# Fitting a minibinder to an acetyltransferase-like enzyme

The starting design is a 74-residue minibinder with four helices. It rests on a mostly helical surface of its target, an acetyltransferase-like isoleucine patch superfamily enzyme from Lachnospiraceae, or possibly one domain of it. All structures and binding effects described here are computed, not measured.

Target sequence: MIMPSRIFFSVISLILRSGEKRAKFFRRMGVFNHIGDNVMIQGWKVPLYPKLISIGNNVRIASNVTFCTHDVAHNMLNNIESDFYASVSDKVCFKEMKGRIEIGDNVFIGANTLILYNTKIGNNVIVAAGSVVTKDLDGDSVYAGVPARKVGTFIDFVKKRIEYTKRVETI

Starting design: DDDDDELVRLTSALSEGDMRILVYDARAIADDDDDDDDAKDDRILSALSEIARQYSGPLKKLAIFLYKLVAKRR

In silico complex, binder last:
């Protein structure tokens, strides 16, 4: 069986340019664990361990969003001098940390957001640009900051956008 | 749609060797920080044209398909 490389899918993704065509291609080729309908992914690079990522329906992922599915701190930890571990605990062989990232339905992820592994973003969520998602985000909410914290409700965000839309239509 | 189905079919027909050729020959455009879409598309078209000229079989077919896709959006 041929196992297409992550880099190959990234190159095709770059050539496609359209974030919607990219998401459809990634879905059709099974690049991620799951990608729902009506998904846009602005970033062309396929993250490491993409099979740990699930994306629901009606999701828009803006520019420079990073999916951090793992870390390699184990390499550093395993190379610490053994005398350090004598004072702390029995030495173990540390392993690469990996974890899932799950995004629900009706989600907007703003530009320059970092999403750490072992996080689940619920349904009806706005994540503001520049956020760092370090833990689960409850649904029906707006999040912002480093680390991301709830700053409002999804319904209030929608109401404000409805109000703005009505003003533009009357102008 | 028909273009999405064709892309999947052509991509699925590639060998691992074919995939490595595409990555190598298209790598320079992937590292480009140029924000000018027309300049990026020109480099993409050039790379795809060269692949279509040098190779045969599924890789050639995919290169031609992608070439037409990029050329259409110009």
């Amino acid at each position: 069986m041929i196992m297409p490389s992550r880099i190959f899918f990234s190159v095709i993704s770059l050539i496609l340019r359209s974030g919607e065509k990219r998401a459809k291609f990634f879905r059709r080729m099974g690049v991620f664990n799951h990608i729902g309908d009506n998904v846009m992914i602005q970033g062309w690079k396929v993250p490491l361990y993409p099979k740990l990522i699930s994306i629901g329906n009606n999701v828009r992922i803006a520019s420079n969003v990073t999916f951090c599915t793992h870390d390699v701190a184990h390499n550093m930890l395993n190379n610490i001098e053994s005398d350090f571990y004598a004072s702390v605990s029995d030495k173990v062989c540390f392993k690469e940390m990996k974890g899932r990232i799950e995004i629900g339905d009706n989600v907007f992820i703003g530009a320059n957001t970092l999403i750490l592994y072992n996080t689940k973003i619920g349904n009806n969520v706005i994540v503001a640009a520049g956020s760092v998602v370090t833990k689960d985000l409850d649904g029906d909410s707006v999040y912002a900051g480093v680390p991301a914290r709830k700053v409002g409700t999804f319904i209030d965000f929608v109401k404000k956008r409805i109000e703005y839309t009505k003003r533009v239509e009357t102008i | 749609d028909d273009d999405d189905d064709e892309l999947v079919r052509l991509t699925s027909a590639l060998s691992e060797g074919d995939m490595r050729i595409l990555v190598y020959d298209a790598r320079a455009i992937a590292d480009d920080d140029d924000d000018d879409d027309d300049a990026k598309d020109d480099r993409i078209l050039s790379a795809l044209s060269e692949i279509a000229r040098q190779y045969s079989g599924p890789l050639k077919k995919l290169a031609i398909f992608l070439y037409k896709l990029v050329a259409k959006r110009r």

Binder helix 1 lies against target F8, L16, F25 and M29, and its D4 and D5 form salt bridges with target K24 and R28. Helix 2 crosses target I7, F8 and I12, while helices 3 and 4 meet target I15 and R17. Each variant adds binder substitutions to the baseline, the best design so far.

## The central face and its flanks

Problem: What does V8L/D41W do in helices 1 and 3?

Solution: It is computed to be highly unfavorable. Binder V8 sits against target R28 and M29, and binder D41 pairs with target R17. Leucine may crowd the first site, and tryptophan cannot keep the salt bridge. The variant has no reliable pose, so both explanations are tentative.

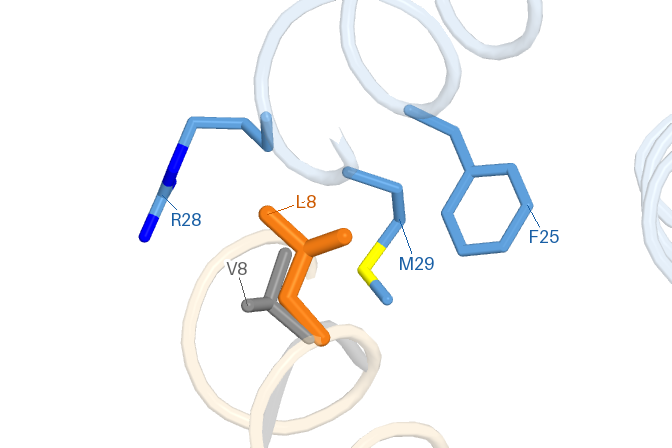
V8L is overlaid on the baseline pose near target F25, R28 and M29, with the old side chain gray, the new one orange and target residues blue. Each close-up shows one of several predicted models, with close polar atoms joined by dashes; some don't hold up in repeat predictions, and the text doesn't count them.

Problem: How does A26M/I29V fare in helix 2?

Solution: The pair is predicted to improve binding and becomes the baseline. Binder A26 only grazes target V11, whereas the longer, flexible methionine packs against both V11 and I15. Position 29 remains at the fringe of target L14. Filling hydrophobic space at 26 is the likelier explanation, though neither substitution is tested alone.

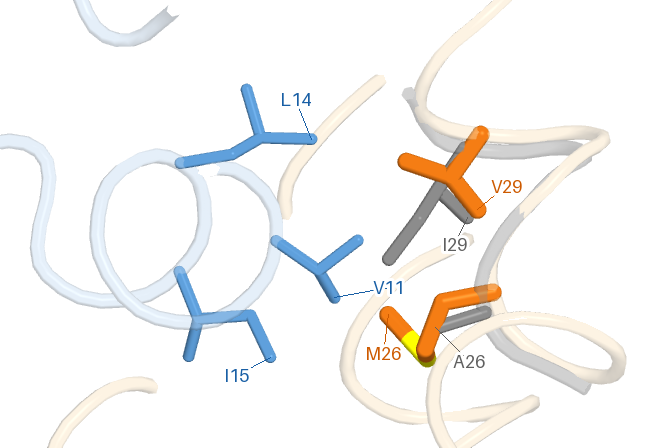
A26M and I29V are shown beside target V11, L14 and I15.

Problem: What follows from L14I/L22F, in the first connecting loop and helix 2?

Solution: This variant badly underperforms in silico. Both binder leucines touch target F8, and the one at 22 also meets target I12. The replacements are still hydrophobic but differ in shape. No trustworthy pose emerges to show what they disturb.

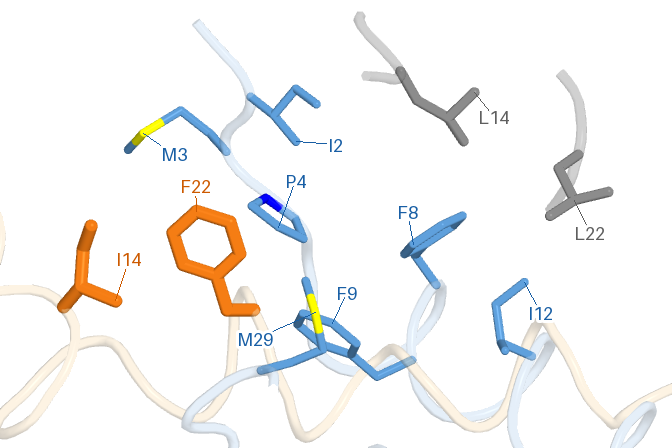
L22F and L14I are overlaid on the baseline pose near target F8, F9 and I12.

Problem: And L14I/L22F/A30I, with a further substitution in helix 2?

Solution: It is predicted to bind more tightly, and all three substitutions carry forward. Binder I14 keeps target F8, while the broad ring of F22 spans target F8, V11, I12 and I15. Position 30 trades target W44 for V11. Binder T11, M19 and L62 also pick up target F9, S5 and F8, respectively. Only A30I separates this variant from the previous one, so it makes the difference in this combination, perhaps by seating helix 2 in a way that accommodates the ring.

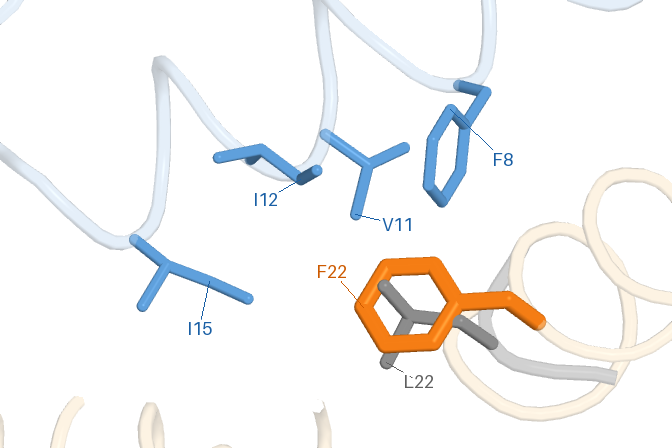
L22F is shown among target F8, V11, I12 and I15.

## The charged rim and the helix faces

Problem: What happens with D5W/D41E/R73Y, spread over helices 1, 3 and 4?

Solution: The set is predicted to impair binding severely. Binder W5 leans on target R28 without the old salt bridge, though binder D4 gains one there. Binder E41 still pairs with target R17, but binder D37 loses its packing on that arginine. Binder Y73 gives up hydrogen bonds to the backbone of target I15 and L16 and merely brushes K21. These lost polar anchors probably contribute.

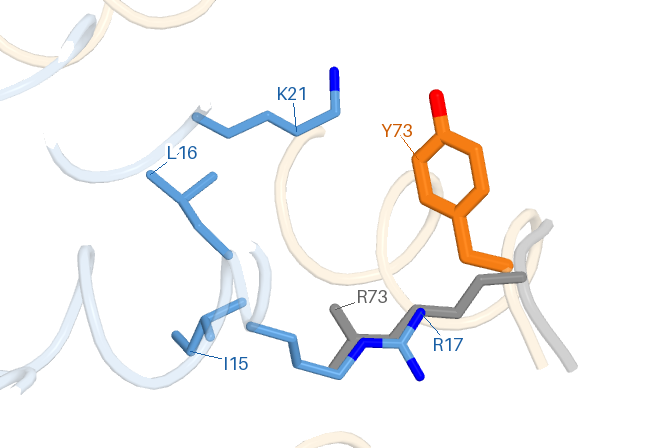
R73Y is shown near target I15, L16, R17 and K21.

Problem: How do helices 2 and 3 respond to F22Y/I30Y/I44K?

Solution: The variant is computed to be strongly unfavorable. In the baseline, binder F22, I30 and I44 cover nonpolar target residues, including V11 and I15. Two hydroxyls and a positive charge could be costly to bury there, although the pose is too uncertain to confirm this.

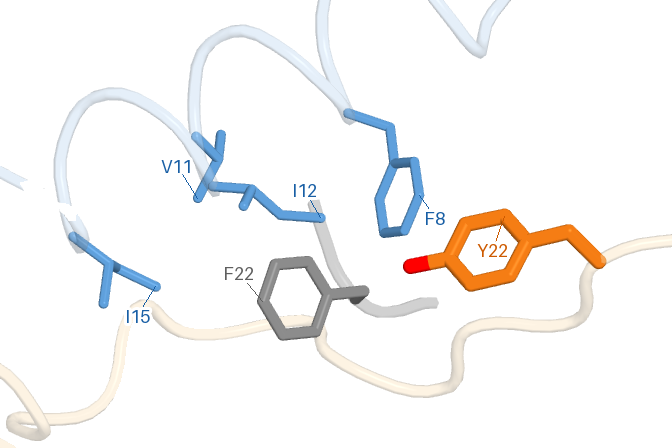
F22Y is overlaid on the baseline pose among target F8, V11, I12 and I15.

Problem: What is the effect of D4S/L7F/L66F in helices 1 and 4?

Solution: This design is predicted to bind far more weakly. Binder S4 exchanges the salt bridge with target K24 for hydrogen bonds to R28. Both new phenylalanines keep the leucines' contacts and add target I12, and binder I30 reaches target W44. The added contacts do not explain the drop; crowding or the missing charge pair might.

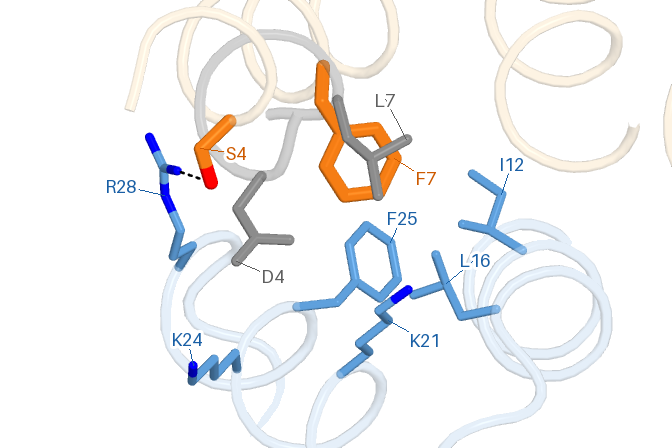
L7F and D4S are shown with target I12, L16, K21, K24, F25 and R28.

Problem: Where does D1S/T11S/M19Q, in the binder's N-terminal portion, lead?

Solution: It underperforms in silico by a wide margin, with no dependable pose. Binder D1 hardly meets target K24, but binder T11 nestles among target F8, F9, I12, F25 and M29, and binder M19 lies on target S5 and F8. Removing threonine's methyl group and making position 19 polar could both weaken packing around target F8.

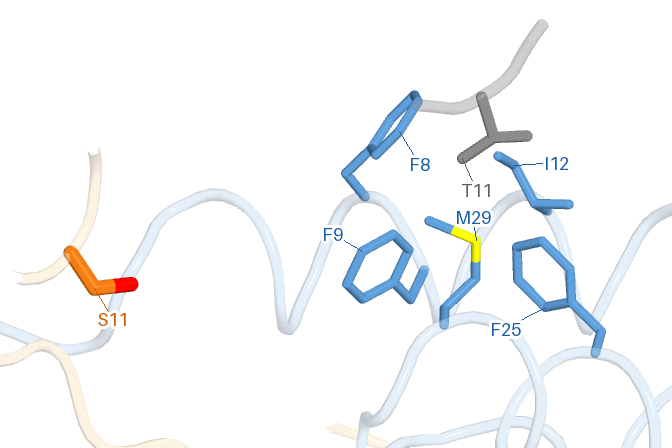
T11S is overlaid on the baseline pose among target F8, F9, I12, F25 and M29.

## Around target P4, F8 and R17

Problem: What does E16I/K40Q/L62M change across helices 2, 3 and 4?

Solution: Predicted binding is essentially unchanged, and the baseline stays. Binder position 16 goes from packing on target P4 to skimming I2 and P4. Binder Q40 gains a hydrogen bond to target R17, where lysine only grazed target L14. Binder M62 covers target F8 as leucine does. Small gains and losses may cancel.

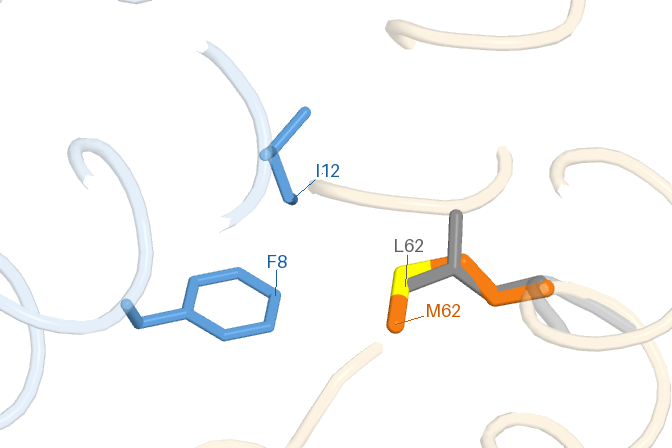
L62M is shown beside target F8 and I12.

Problem: How does R20P/D41N/L69K compare, in the same three helices?

Solution: It is predicted to impair binding. Proline, which tends to disrupt helices, loses most of binder R20's contact with target P4. Binder N41 reduces the salt bridge with target R17 to a hydrogen bond. Binder K69, replacing a leucine at the edge of target L16, brings positive charge near target K21. Binder F22 also slips off target I15. Any of these could contribute.

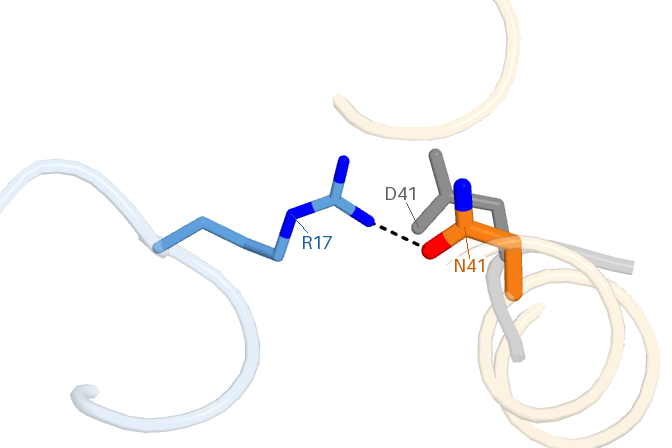
D41N is shown next to target R17.

Problem: What comes of placing valines in helices 1, 2 and 4 with S12V/F22V/L62V?

Solution: The combination is computed to be very unfavorable. Binder S12 is marginal to target M29, but binder F22 and L62 both cover target F8. Valine is shorter than either and less suited to helices, so it may leave gaps or loosen the fold. Without a credible pose, this remains inference.

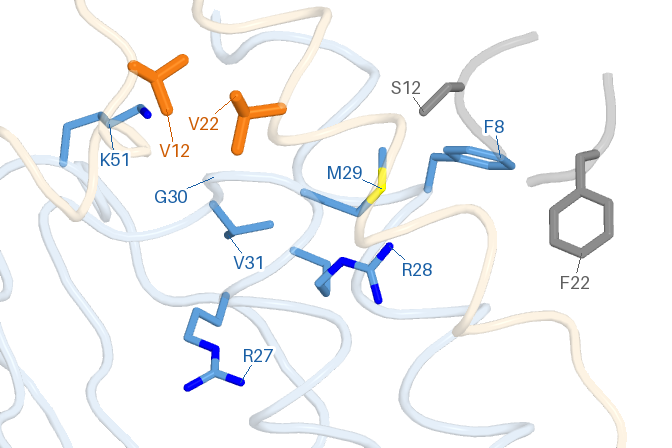
F22V and S12V are overlaid on the baseline pose near target F8, R28 and M29.

Problem: How does R20W/R73F, replacing arginines in helices 2 and 4, perform?

Solution: It is predicted to bind more weakly. Binder W20 keeps target P4. Binder F73 still touches target R17 and removes a nearby like charge, but it cannot hydrogen-bond to the backbone of target I15 and L16. Binder M19 and I30 gain target P4 and W44, while binder F22 and D37 lose target I15 and R17. The hydrogen bonds may be worth more than the relief from repulsion.

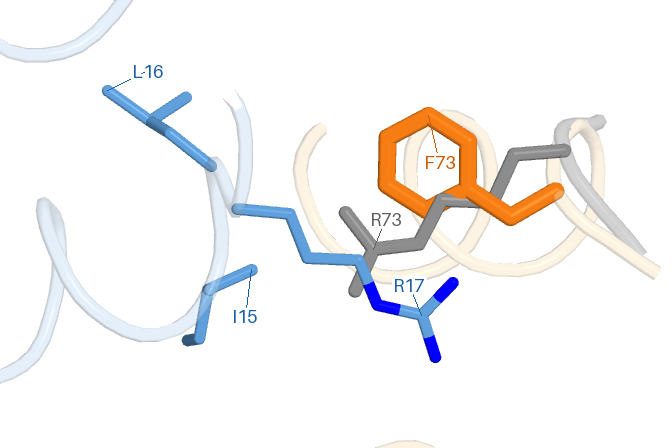
R73F is shown with target I15, L16 and R17.

## Helix 1 and the surface around target I15

Problem: What does D5E/L7F/R73W do near the binder's two ends?

Solution: Predicted binding is greatly impaired. Binder E5 preserves the salt bridge with target R28, and binder F7 again adds target I12. Binder W73 settles on target L16 and K21, abandoning the backbone hydrogen bonds. Binder D4 and T11 lose packing on target K24 and F9, hinting that helix 1 shifts. Both L7F variants fare poorly, but neither isolates it.

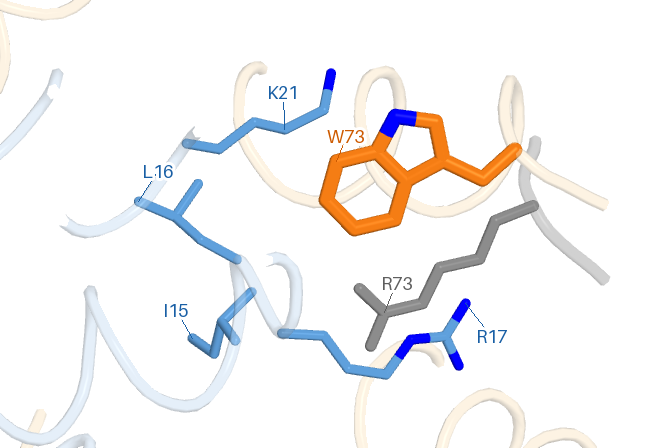
R73W is shown near target I15, L16, R17 and K21.

Problem: What about D5E/L48D in helices 1 and 3?

Solution: The pair heavily underperforms in silico and yields no convincing pose. Glutamate retains the charge that binder D5 offers target R28. Binder L48 scarcely reaches target I15, so its contacts explain little. It may support the binder's own core, where aspartate would fit poorly.

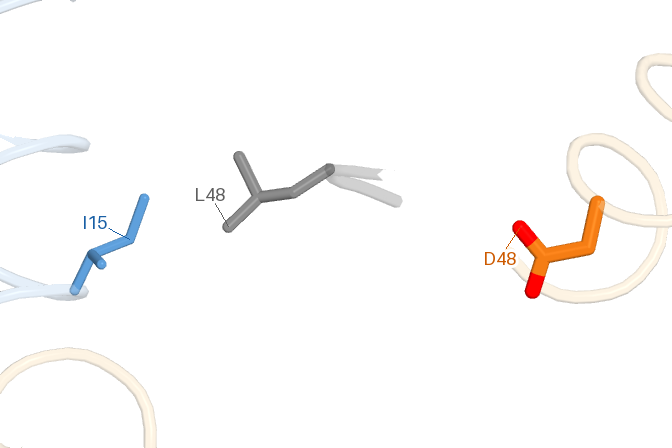
L48D is overlaid on the baseline pose beside target I15.

Problem: How does D1S/S12R/I14L fare in and around helix 1?

Solution: It is computed to be roughly neutral and is not kept. Binder R12 hydrogen-bonds to the backbone of target R28 and packs on M29, which serine only brushed. Binder L14 holds target F8 as isoleucine does, and binder S1 makes no lasting contact. Binder D4 loses target K24, salt bridge included, and binder T11 loses target F9, possibly offsetting the gain.

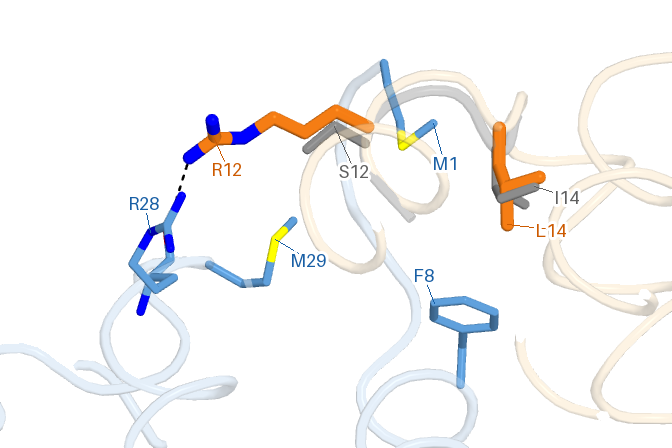
S12R and I14L are shown with target M1, F8, R28 and M29.

Problem: What results from R20W/L66I/V70W in helices 2 and 4?

Solution: The variant is predicted to bind much more weakly. Binder W20 and I66 keep target P4 and I15, while binder D4 and M19 gain target K21 and P4. Binder W70 packs on target I15 and hydrogen-bonds to its backbone, where valine made little contact. However, binder R73 loses its own bond to that backbone, and binder D37 loses target R17. The bulky indole may displace a better arrangement.

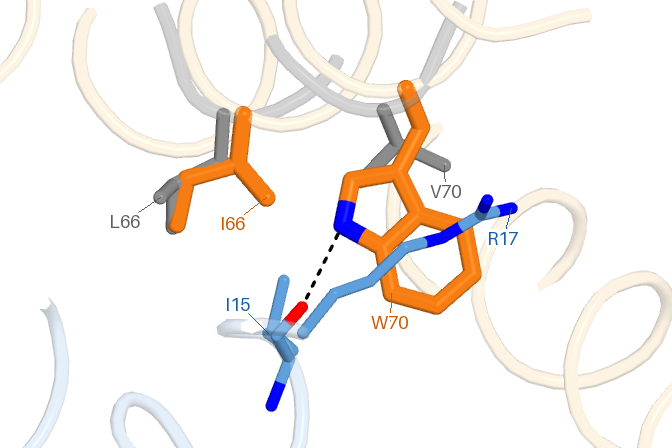
V70W and L66I are shown beside target I15 and R17.

## The complete interface

The best design combines A26M/I29V with L14I/L22F/A30I. It far outperforms the start in silico, and its interface is predicted with confidence.

Final design: DDDDDELVRLTSAISEGDMRIFVYDMRAVIDDDDDDDDAKDDRILSALSEIARQYSGPLKKLAIFLYKLVAKRR

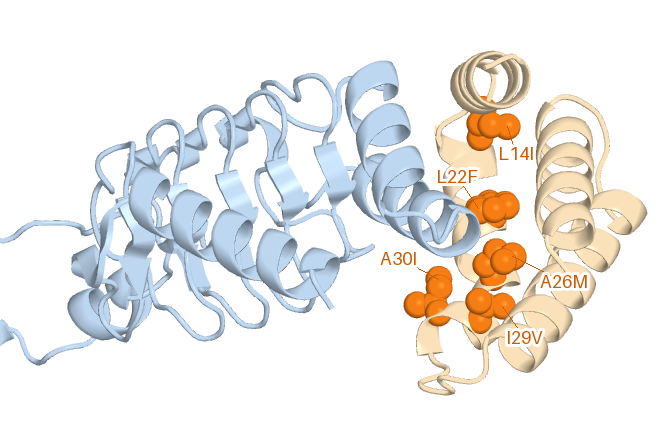
The final complex shows the target in pale blue, the binder in pale orange and the side chains that differ from the start as orange spheres.

## What this target wants from a binder

The predictions favor close hydrophobic cover of target F8, V11, I12 and I15. Binder helix 2 supplies phenylalanine at 22, methionine at 26 and isoleucine at 30, with the phenylalanine favorable only alongside that isoleucine. Binder T11 and the nonpolar L7, V8, I14, M19, V23, I44, L62 and L66 complete the packing. Leucine at 14 and methionine at 62 appear tolerated.

At the rim, the favored design sets acidic binder residues 4, 5 and 41 against target K24, R28 and R17, and binder R73 bonds to the backbone of target I15 and L16. Every variant that loses either of those backbone bonds ranks lower.

The predictions argue against aromatics at binder 73, polar or smaller side chains on the central face, and extra bulk at 7, 66 or 70. These cautions come from combined substitutions, so they are less certain for any single position.